# Side-chain changes in a nanobody against a DUF2508 protein

The target is a DUF2508 domain-containing protein from unclassified Eubacteriales.

Target sequence: MLIGKKIVPSSKENIMIMESVNKARKELDMAYKNFDNVSDTDLVDCYIYEVQSIQKKYEYLLKQAKKLNFI

Starting nanobody, numbered sequentially along the chain: QVQLQESGGGLVQPGGSLRLSCAASGRISSIIAGSWFRQAPGKEREFVATAILLRDRTFYADSVQGRFTVSRDNAKNTVYLQMNSLKPEDTAVYYCAIILRDSDGVLLLYWGQGTQVTVSS

Predicted starting complex, target first:
Amino acid sequence: MLIGKKIVPSSKENIMIMESVNKARKELDMAYKNFDNVSDTDLVDCYIYEVQSIQKKYEYLLKQAKKLNFI
Amino acid sequence: QVQLQESGGGLVQPGGSLRLSCAASGRISSIIAGSWFRQAPGKEREFVATAILLRDRTFYADSVQGRFTVSRDNAKNTVYLQMNSLKPEDTAVYYCAIILRDSDGVLLLYWGQGTQVTVSS
């Protein structure tokens, strides 16, 4: 007997969500590497904006994943 | 899960000094970088300074080079901006931006709420 109201997404939905989340995590990691290795002061704020943009996308995708898993 | 507390702003005369603090709290594995931005009324937000903590590197906007110093206290998860030789042109709301690794290992950027710095005679 299951306790709680967990709904496991279908295999297709789970694959799509995981692929999107994983892609966003890779983009975040790459953006951090650019920032960590910056050599030109003029690029520092550019990389901060890049990280911010990708993070907004990641947060949106996480919200979608949580909605499907009711967590 | 992570909260930033900015402090240290206020009113100061030209030539004076202020020290801004940005303290991070919550479920933090490590702080990777701390940056400061500022926004004056009617202007776009601009970069001020950053410390890349893992590589011990610092960068400054030309307008503040030699006057501002960014530093940190690892034990307190706090980044500082020491502002010396302040000019009226430095008047702005100052925002800290912290890149950190949370407890799940994800690199995330957090912004402070802003602190007002006013340089006026």
């Amino acid at each position: 007997m299951l306790i709680g109201k967990k709904i496991v997404p279908s295999s297709k939905e789970n694959i799509m969500i995981m692929e999107s989340v994983n892609k966003a995590r890779k983009e975040l990691d790459m953006a951090y590497k650019n920032f960590d290795n910056v050599s030109d002061t003029d690029l520092v704020d550019c990389y901060i904006y890049e990280v911010q943009s990708i993070q907004k996308k990641y947060e949106y995708l996480l919200k979608q994943a949580k909605k499907l898993n009711f967590i | 899960q992570v909260q930033l507390q900015e402090s240290g702003g206020g009113l100061v005369q030209p030539g004076g000094s202020l020290r801004l603090s940005c303290a991070a709290s919550g479920r933090i594995s490590s702080i990777i970088a701390g940056s400061w931005f500022r926004q004056a009324p009617g202007k776009e937000r601009e970069f001020v300074a950053t410390a890349i903590l893992l590589r011990d590197r610092t960068f400054y906007a030309d307008s503040v080079q030699g006057r501002f110093t960014v530093s940190r206290d690892n034990a307190k998860n706090t980044v500082y901006l020491q502002m010396n030789s302040l000019k009226p042109e430095d008047t702005a709301v100052y925002y800290c931006a912290i890149i950190l690794r949370d407890s799940d290992g994800v690199l995330l950027l957090y912004w402070g709420q802003g602190t007002q710095v006013t340089v006026s005679s």

All structures and outcomes here are computed rather than measured, and real binding may differ.

## T50Q

With T50Q, predicted binding weakens relative to the starting design, which remains the best design so far. Thr50 in CDR2 only grazes target Phe35 and Val44. The longer, polar glutamine may fit poorly beside these hydrophobic groups, but the mutant cannot be placed reliably.

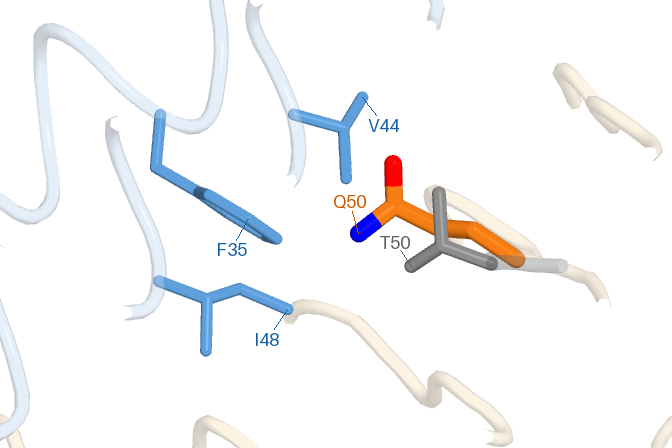
T50Q near target Phe35, Val44 and Ile48, with the old side chain gray, the new one orange and target residues blue. Here and below, any dashes link polar atoms that lie close in one sampled model; some don't hold up in repeat predictions, and the text doesn't count them.

## L54P + L109K

If the binder takes L54P + L109K, it is expected to bind less strongly. Leu54 in CDR2 is peripheral, whereas Leu109 in CDR3 rests against target Ile48, Val51 and Gln52. A charge on that largely nonpolar patch is a plausible cause, though the new geometry is uncertain.

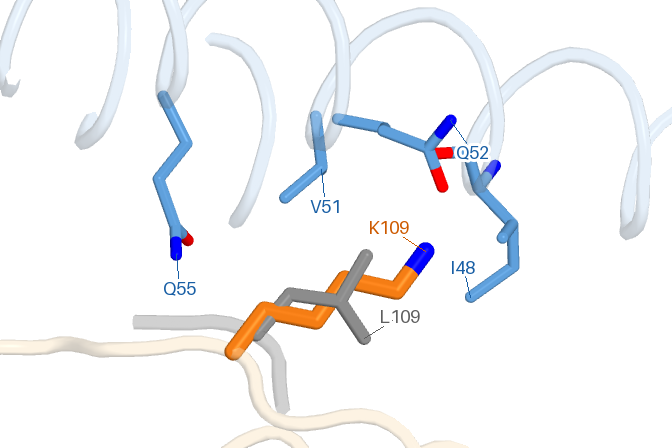
L109K laid onto the earlier pose, beside target Ile48, Val51, Gln52 and Gln55.

## I52Y

Carrying I52Y, the binder is predicted to attach about as firmly, and the change is not kept. Ile52 in CDR2 leans on target Asp36; tyrosine also reaches target Phe35 and hydrogen-bonds to its backbone. Losses elsewhere, including binder Ala33's contact with that same residue, may offset the gain.

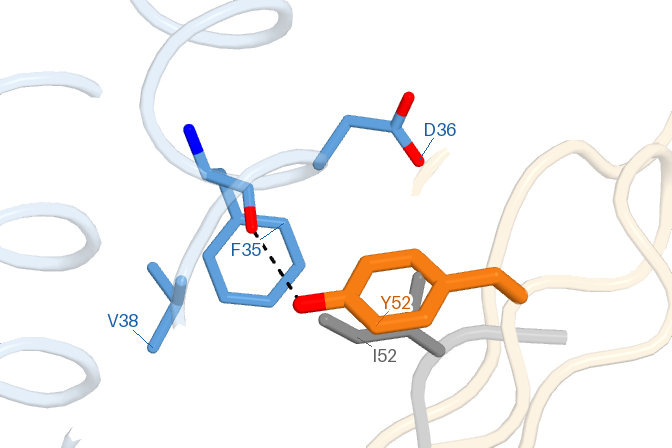
I52Y beside target Phe35, Asp36 and Val38.

## I52N + V106D

For I52N + V106D, computed binding is essentially unchanged. Binder Asn52 trades packing for a hydrogen bond to target Asp36, while Asp106 in CDR3 gives up valine's contact with target Tyr58. The effects may be small or may cancel, and neither change is retained.

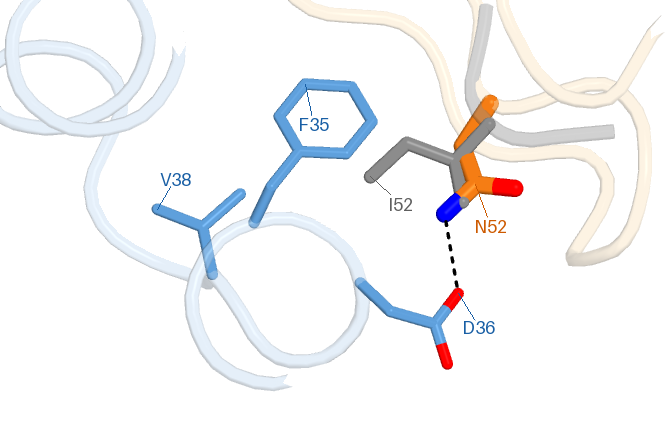
I52N beside target Phe35, Asp36 and Val38.

## L54P + R57K

Given L54P + R57K, the binder is expected to bind about as strongly, so the starting design stays. In CDR2, Lys57 preserves arginine's hydrogen bonds to the backbone of target Asp36 and Val38, and Pro54 remains peripheral. Tolerance of proline here points to L109K as the earlier liability.

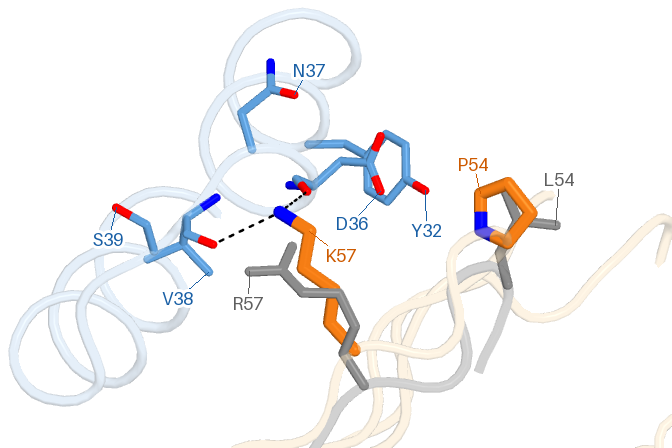
L54P + R57K near target Tyr32, Asp36 and Val38.

## R55G + L107I

The R55G + L107I mutant is predicted to hold with similar firmness and is set aside. Removing Arg55 from CDR2 eliminates a salt bridge to target Asp36, while Ile107 in CDR3 meets target Tyr32 as leucine does. The bridge may contribute little, unless isoleucine compensates.

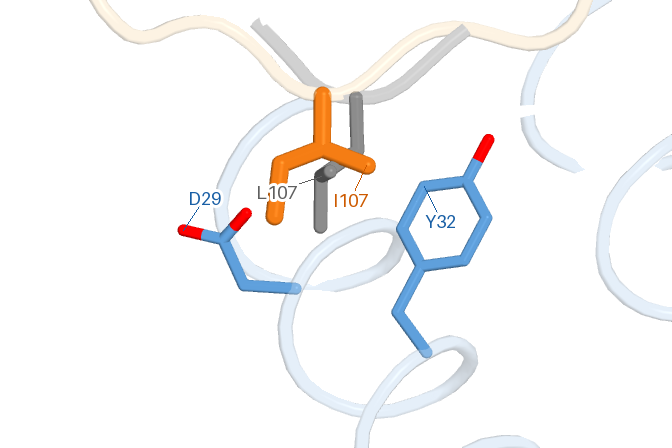
L107I beside target Asp29 and Tyr32.

## F59V + L109E

With F59V + L109E, modelled binding weakens. Phe59 in CDR2 ordinarily covers target Val38 and Thr41, and binder Leu109 covers target Ile48 and Val51. Shrinking one or charging the other could cost hydrophobic packing, but no dependable pose emerges to show it.

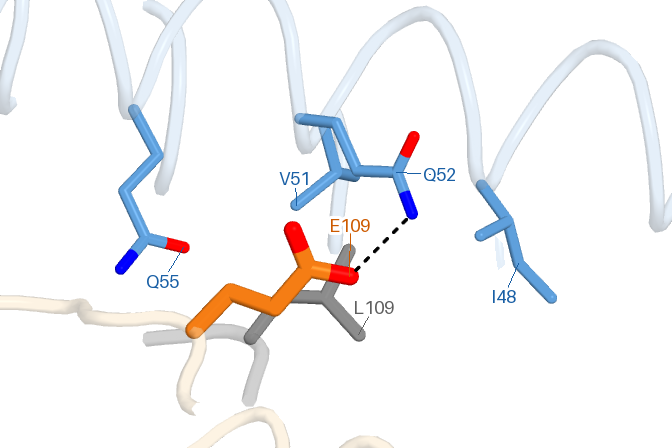
L109E near target Ile48, Val51, Gln52 and Gln55.

## I99R + L108I

If changed by I99R + L108I, the binder is predicted to bind less strongly. In CDR3, Ile99 sits against target Tyr32 and Phe35, and Leu108 against target Gln55 and Tyr58. The mutant's placement is unclear; arginine may crowd the aromatic patch, or isoleucine's branching may fit poorly.

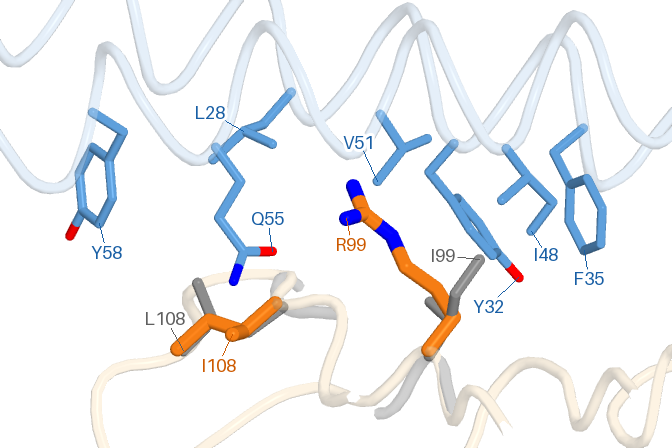
I99R + L108I laid onto the earlier pose, near target Tyr32, Phe35, Gln55 and Tyr58.

## I32N

Carrying I32N, the binder is expected to attach more firmly, and this becomes the best design so far. Ile32 in CDR1 simply rests against the target's Tyr32. Asparagine keeps that contact and adds a hydrogen bond, so its amide probably suits a partner that has both a ring and polar groups.

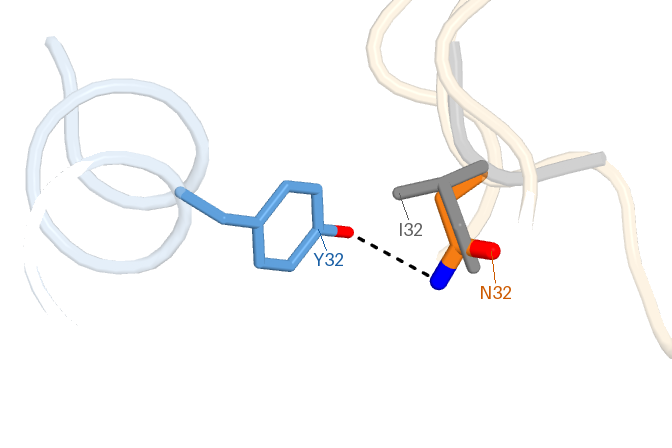
I32N beside target Tyr32.

## R57W + L108T

For R57W + L108T, predicted binding falls far below that of the I32N design. Tryptophan is unlikely to reproduce binder Arg57's hydrogen bonds to the target backbone, and threonine offers less nonpolar surface to target Tyr58. Without a reliable pose, either explanation remains tentative.

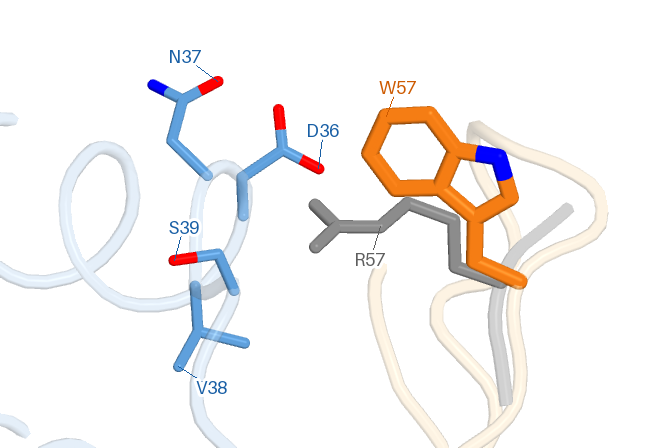
R57W laid onto the earlier pose, beside target Asp36, Asn37, Val38 and Ser39.

## F59Y

If the binder takes F59Y, it is expected to bind less strongly. Tyrosine gains a hydrogen bond to the backbone of target Val38 but loses phenylalanine's packing against target Ser39 and Val44. The new bond apparently does not repay the poorer fit.

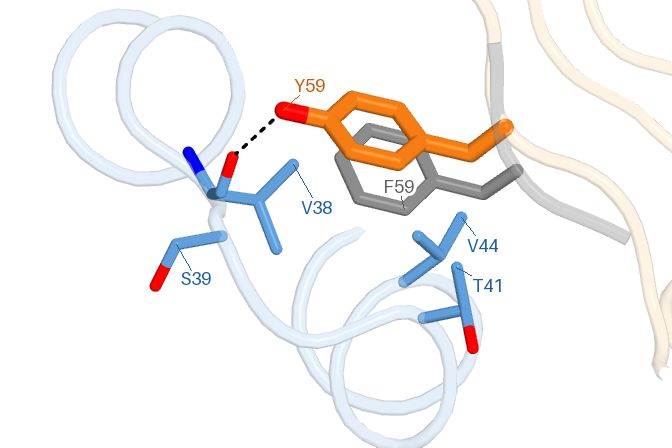
F59Y among target Val38, Ser39, Thr41 and Val44.

## A33F + L109Q

Bearing A33F + L109Q, the binder is predicted to attach less firmly. Phe33 in CDR1 extends alanine's contact with target Phe35 to Asp36. Binder Gln109 adds a backbone hydrogen bond to target Tyr32 but no longer lies against target Gln52, which also loses its hydrogen bond to binder Trp111. Either change could be responsible.

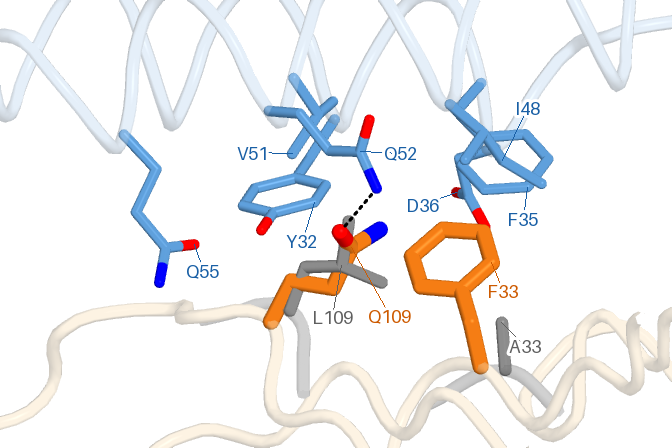
A33F + L109Q near target Tyr32, Phe35, Gln52 and Gln55.

## R55G + L109Q

With R55G + L109Q, computed binding weakens. The binder shifts, and glycine forfeits arginine's bonds to target Asp36 and Asn37. Target Gln52 again loses both the packing from binder position 109 and the bond to binder Trp111, which casts suspicion on the shared L109Q.

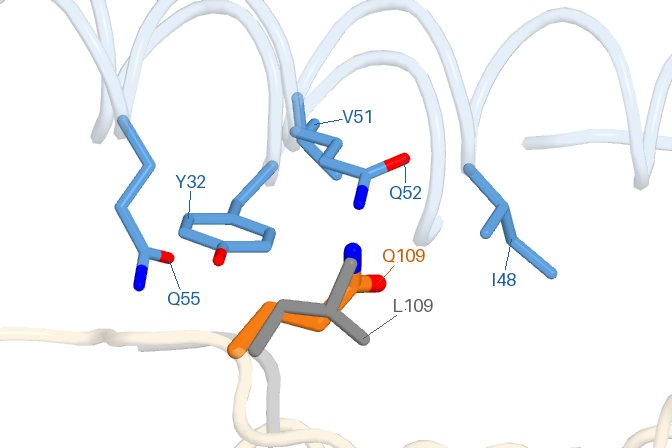
L109Q near target Tyr32, Ile48, Gln52 and Gln55.

## F59V + L107I

Given F59V + L107I, the binder is predicted to bind far more strongly, and both changes join I32N in the best design so far. Binder Val59 only skims the surface that phenylalanine covers, while Ile107 reaches target Leu28 and Asp29 as well as Tyr32. Binder Arg101 gains a salt bridge to target Asp29, and binder Asn32 a backbone hydrogen bond to target Tyr32. Better seating on this helix may explain the gain, though neither change is tested alone.

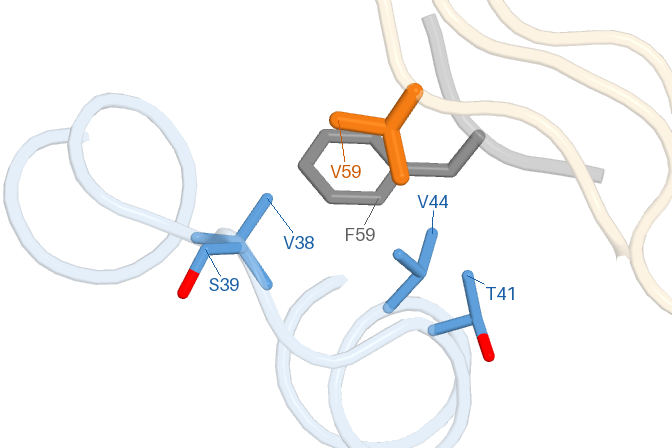
F59V near target Val38, Ser39, Thr41 and Val44.

## R101F

Carrying R101F, the binder is expected to attach far less firmly. The salt bridge from CDR3 to target Asp29 disappears, and the uncharged ring finds no lasting partner. This single change suggests that the charge pair matters greatly.

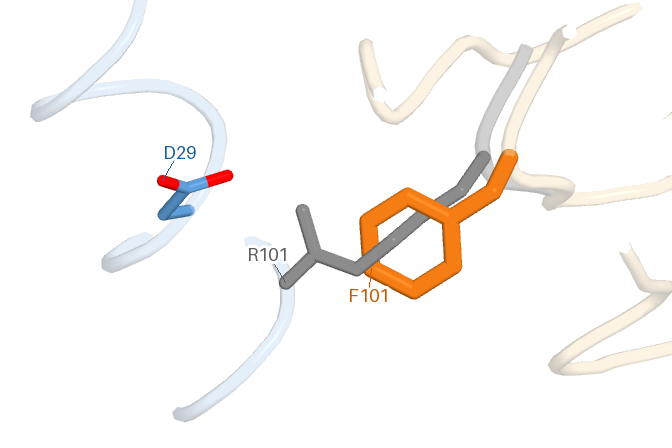
R101F near target Asp29.

## R55N

For R55N, predicted binding is about level with the best design so far, which keeps arginine. Asparagine loses the salt bridge to target Asp36 and makes no stable contact in its place. Unlike the bridge to target Asp29, this one seems dispensable.

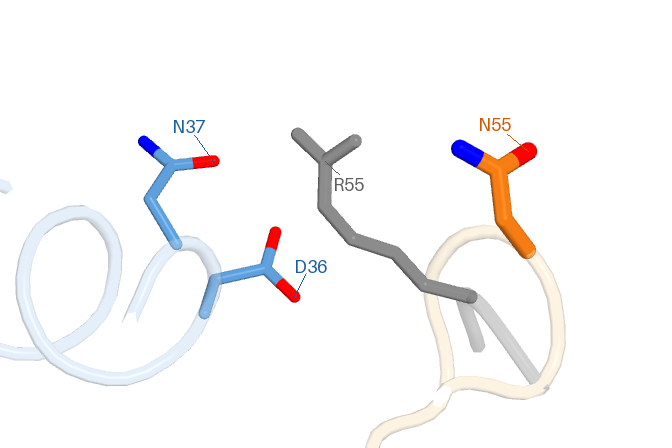
R55N near target Asp36 and Asn37.

## I52L + I107T

If changed by I52L + I107T, the binder is expected to bind less strongly. Binder Leu52 adds contact with target Phe35, while Thr107 hydrogen-bonds to target Asp29 but gives up packing against it and target Leu28. Lost nonpolar contact is a plausible cause, although the two changes are not separated.

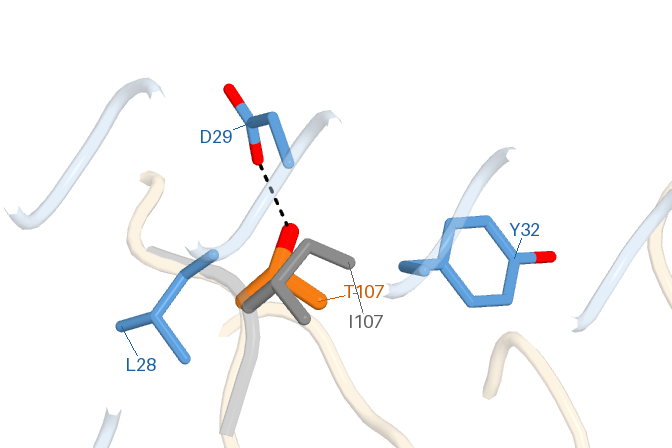
I107T beside target Leu28, Asp29 and Tyr32.

## A33S

Carrying A33S, the binder is predicted to attach about as firmly, and alanine stays. Serine rests against target Phe35 as alanine does, and its hydroxyl gains no bond to the target. Either small side chain seems to fit here.

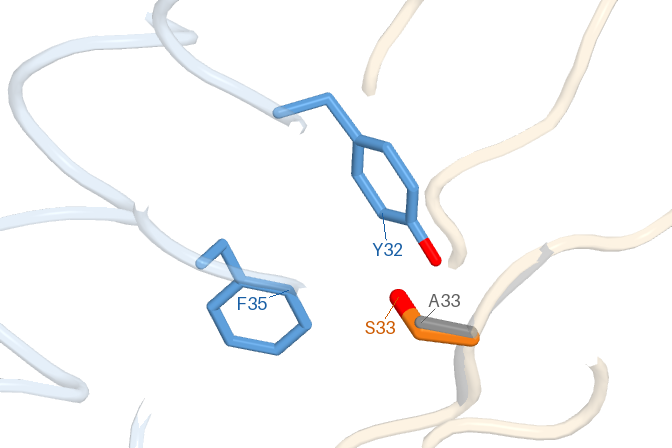
A33S beside target Tyr32 and Phe35.

## L53G + V59F

With L53G + V59F, predicted binding improves, and both changes are kept. The restored Phe59 covers target Val38, Ser39, Thr41 and Val44, although binder Arg55 loses its salt bridge. Leu53 in CDR2 has no stable partner, and glycine only brushes target Tyr32 and Asp36. It may help the loop settle, but its share of the gain is unknown.

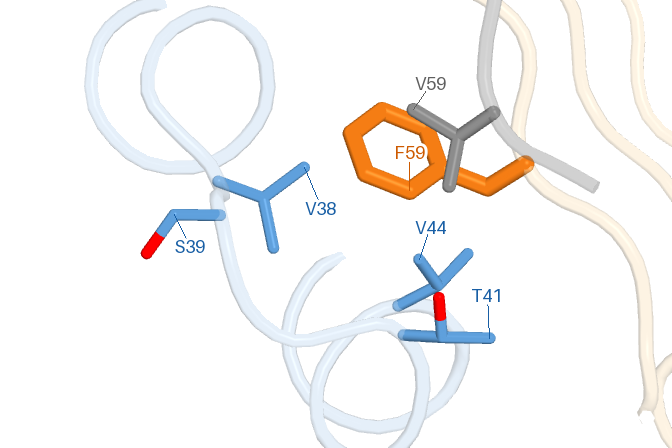
V59F among target Val38, Ser39, Thr41 and Val44.

## I32N + L53G + L107I

The best design overall differs from the start by I32N + L53G + L107I and is predicted to bind far more strongly.

Final sequence: QVQLQESGGGLVQPGGSLRLSCAASGRISSINAGSWFRQAPGKEREFVATAIGLRDRTFYADSVQGRFTVSRDNAKNTVYLQMNSLKPEDTAVYYCAIILRDSDGVILLYWGQGTQVTVSS

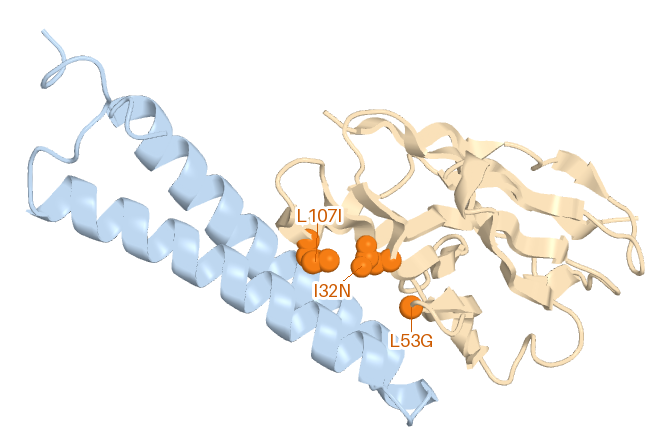
The whole final complex, with the target pale blue, the binder pale orange and the changes I32N + L53G + L107I as orange spheres.

## What this target wants from a binder

Along the helix bearing target Leu28, Asp29, Tyr32 and Phe35, the predictions favor nonpolar packing from binder Ile99 and Ile107, asparagine at binder position 32, and a positive charge at 101 opposite target Asp29. The last two are supported by single changes.

Around target Val38, they favor phenylalanine at binder position 59 and a long hydrogen-bond donor, arginine or lysine, at 57. On the following helix, they favor binder Leu108 and Leu109, flanked by framework Phe37, Phe47 and Trp111. Binder positions 52, 54 and 55 appear more permissive.

The predictions argue against glutamine at binder position 50, tyrosine at 59 and phenylalanine at 101. Polar or charged replacements at 99, 107, 108 and especially 109, like bulky rings at 33 and 57, also accompany weaker predicted binding, though always alongside a second change.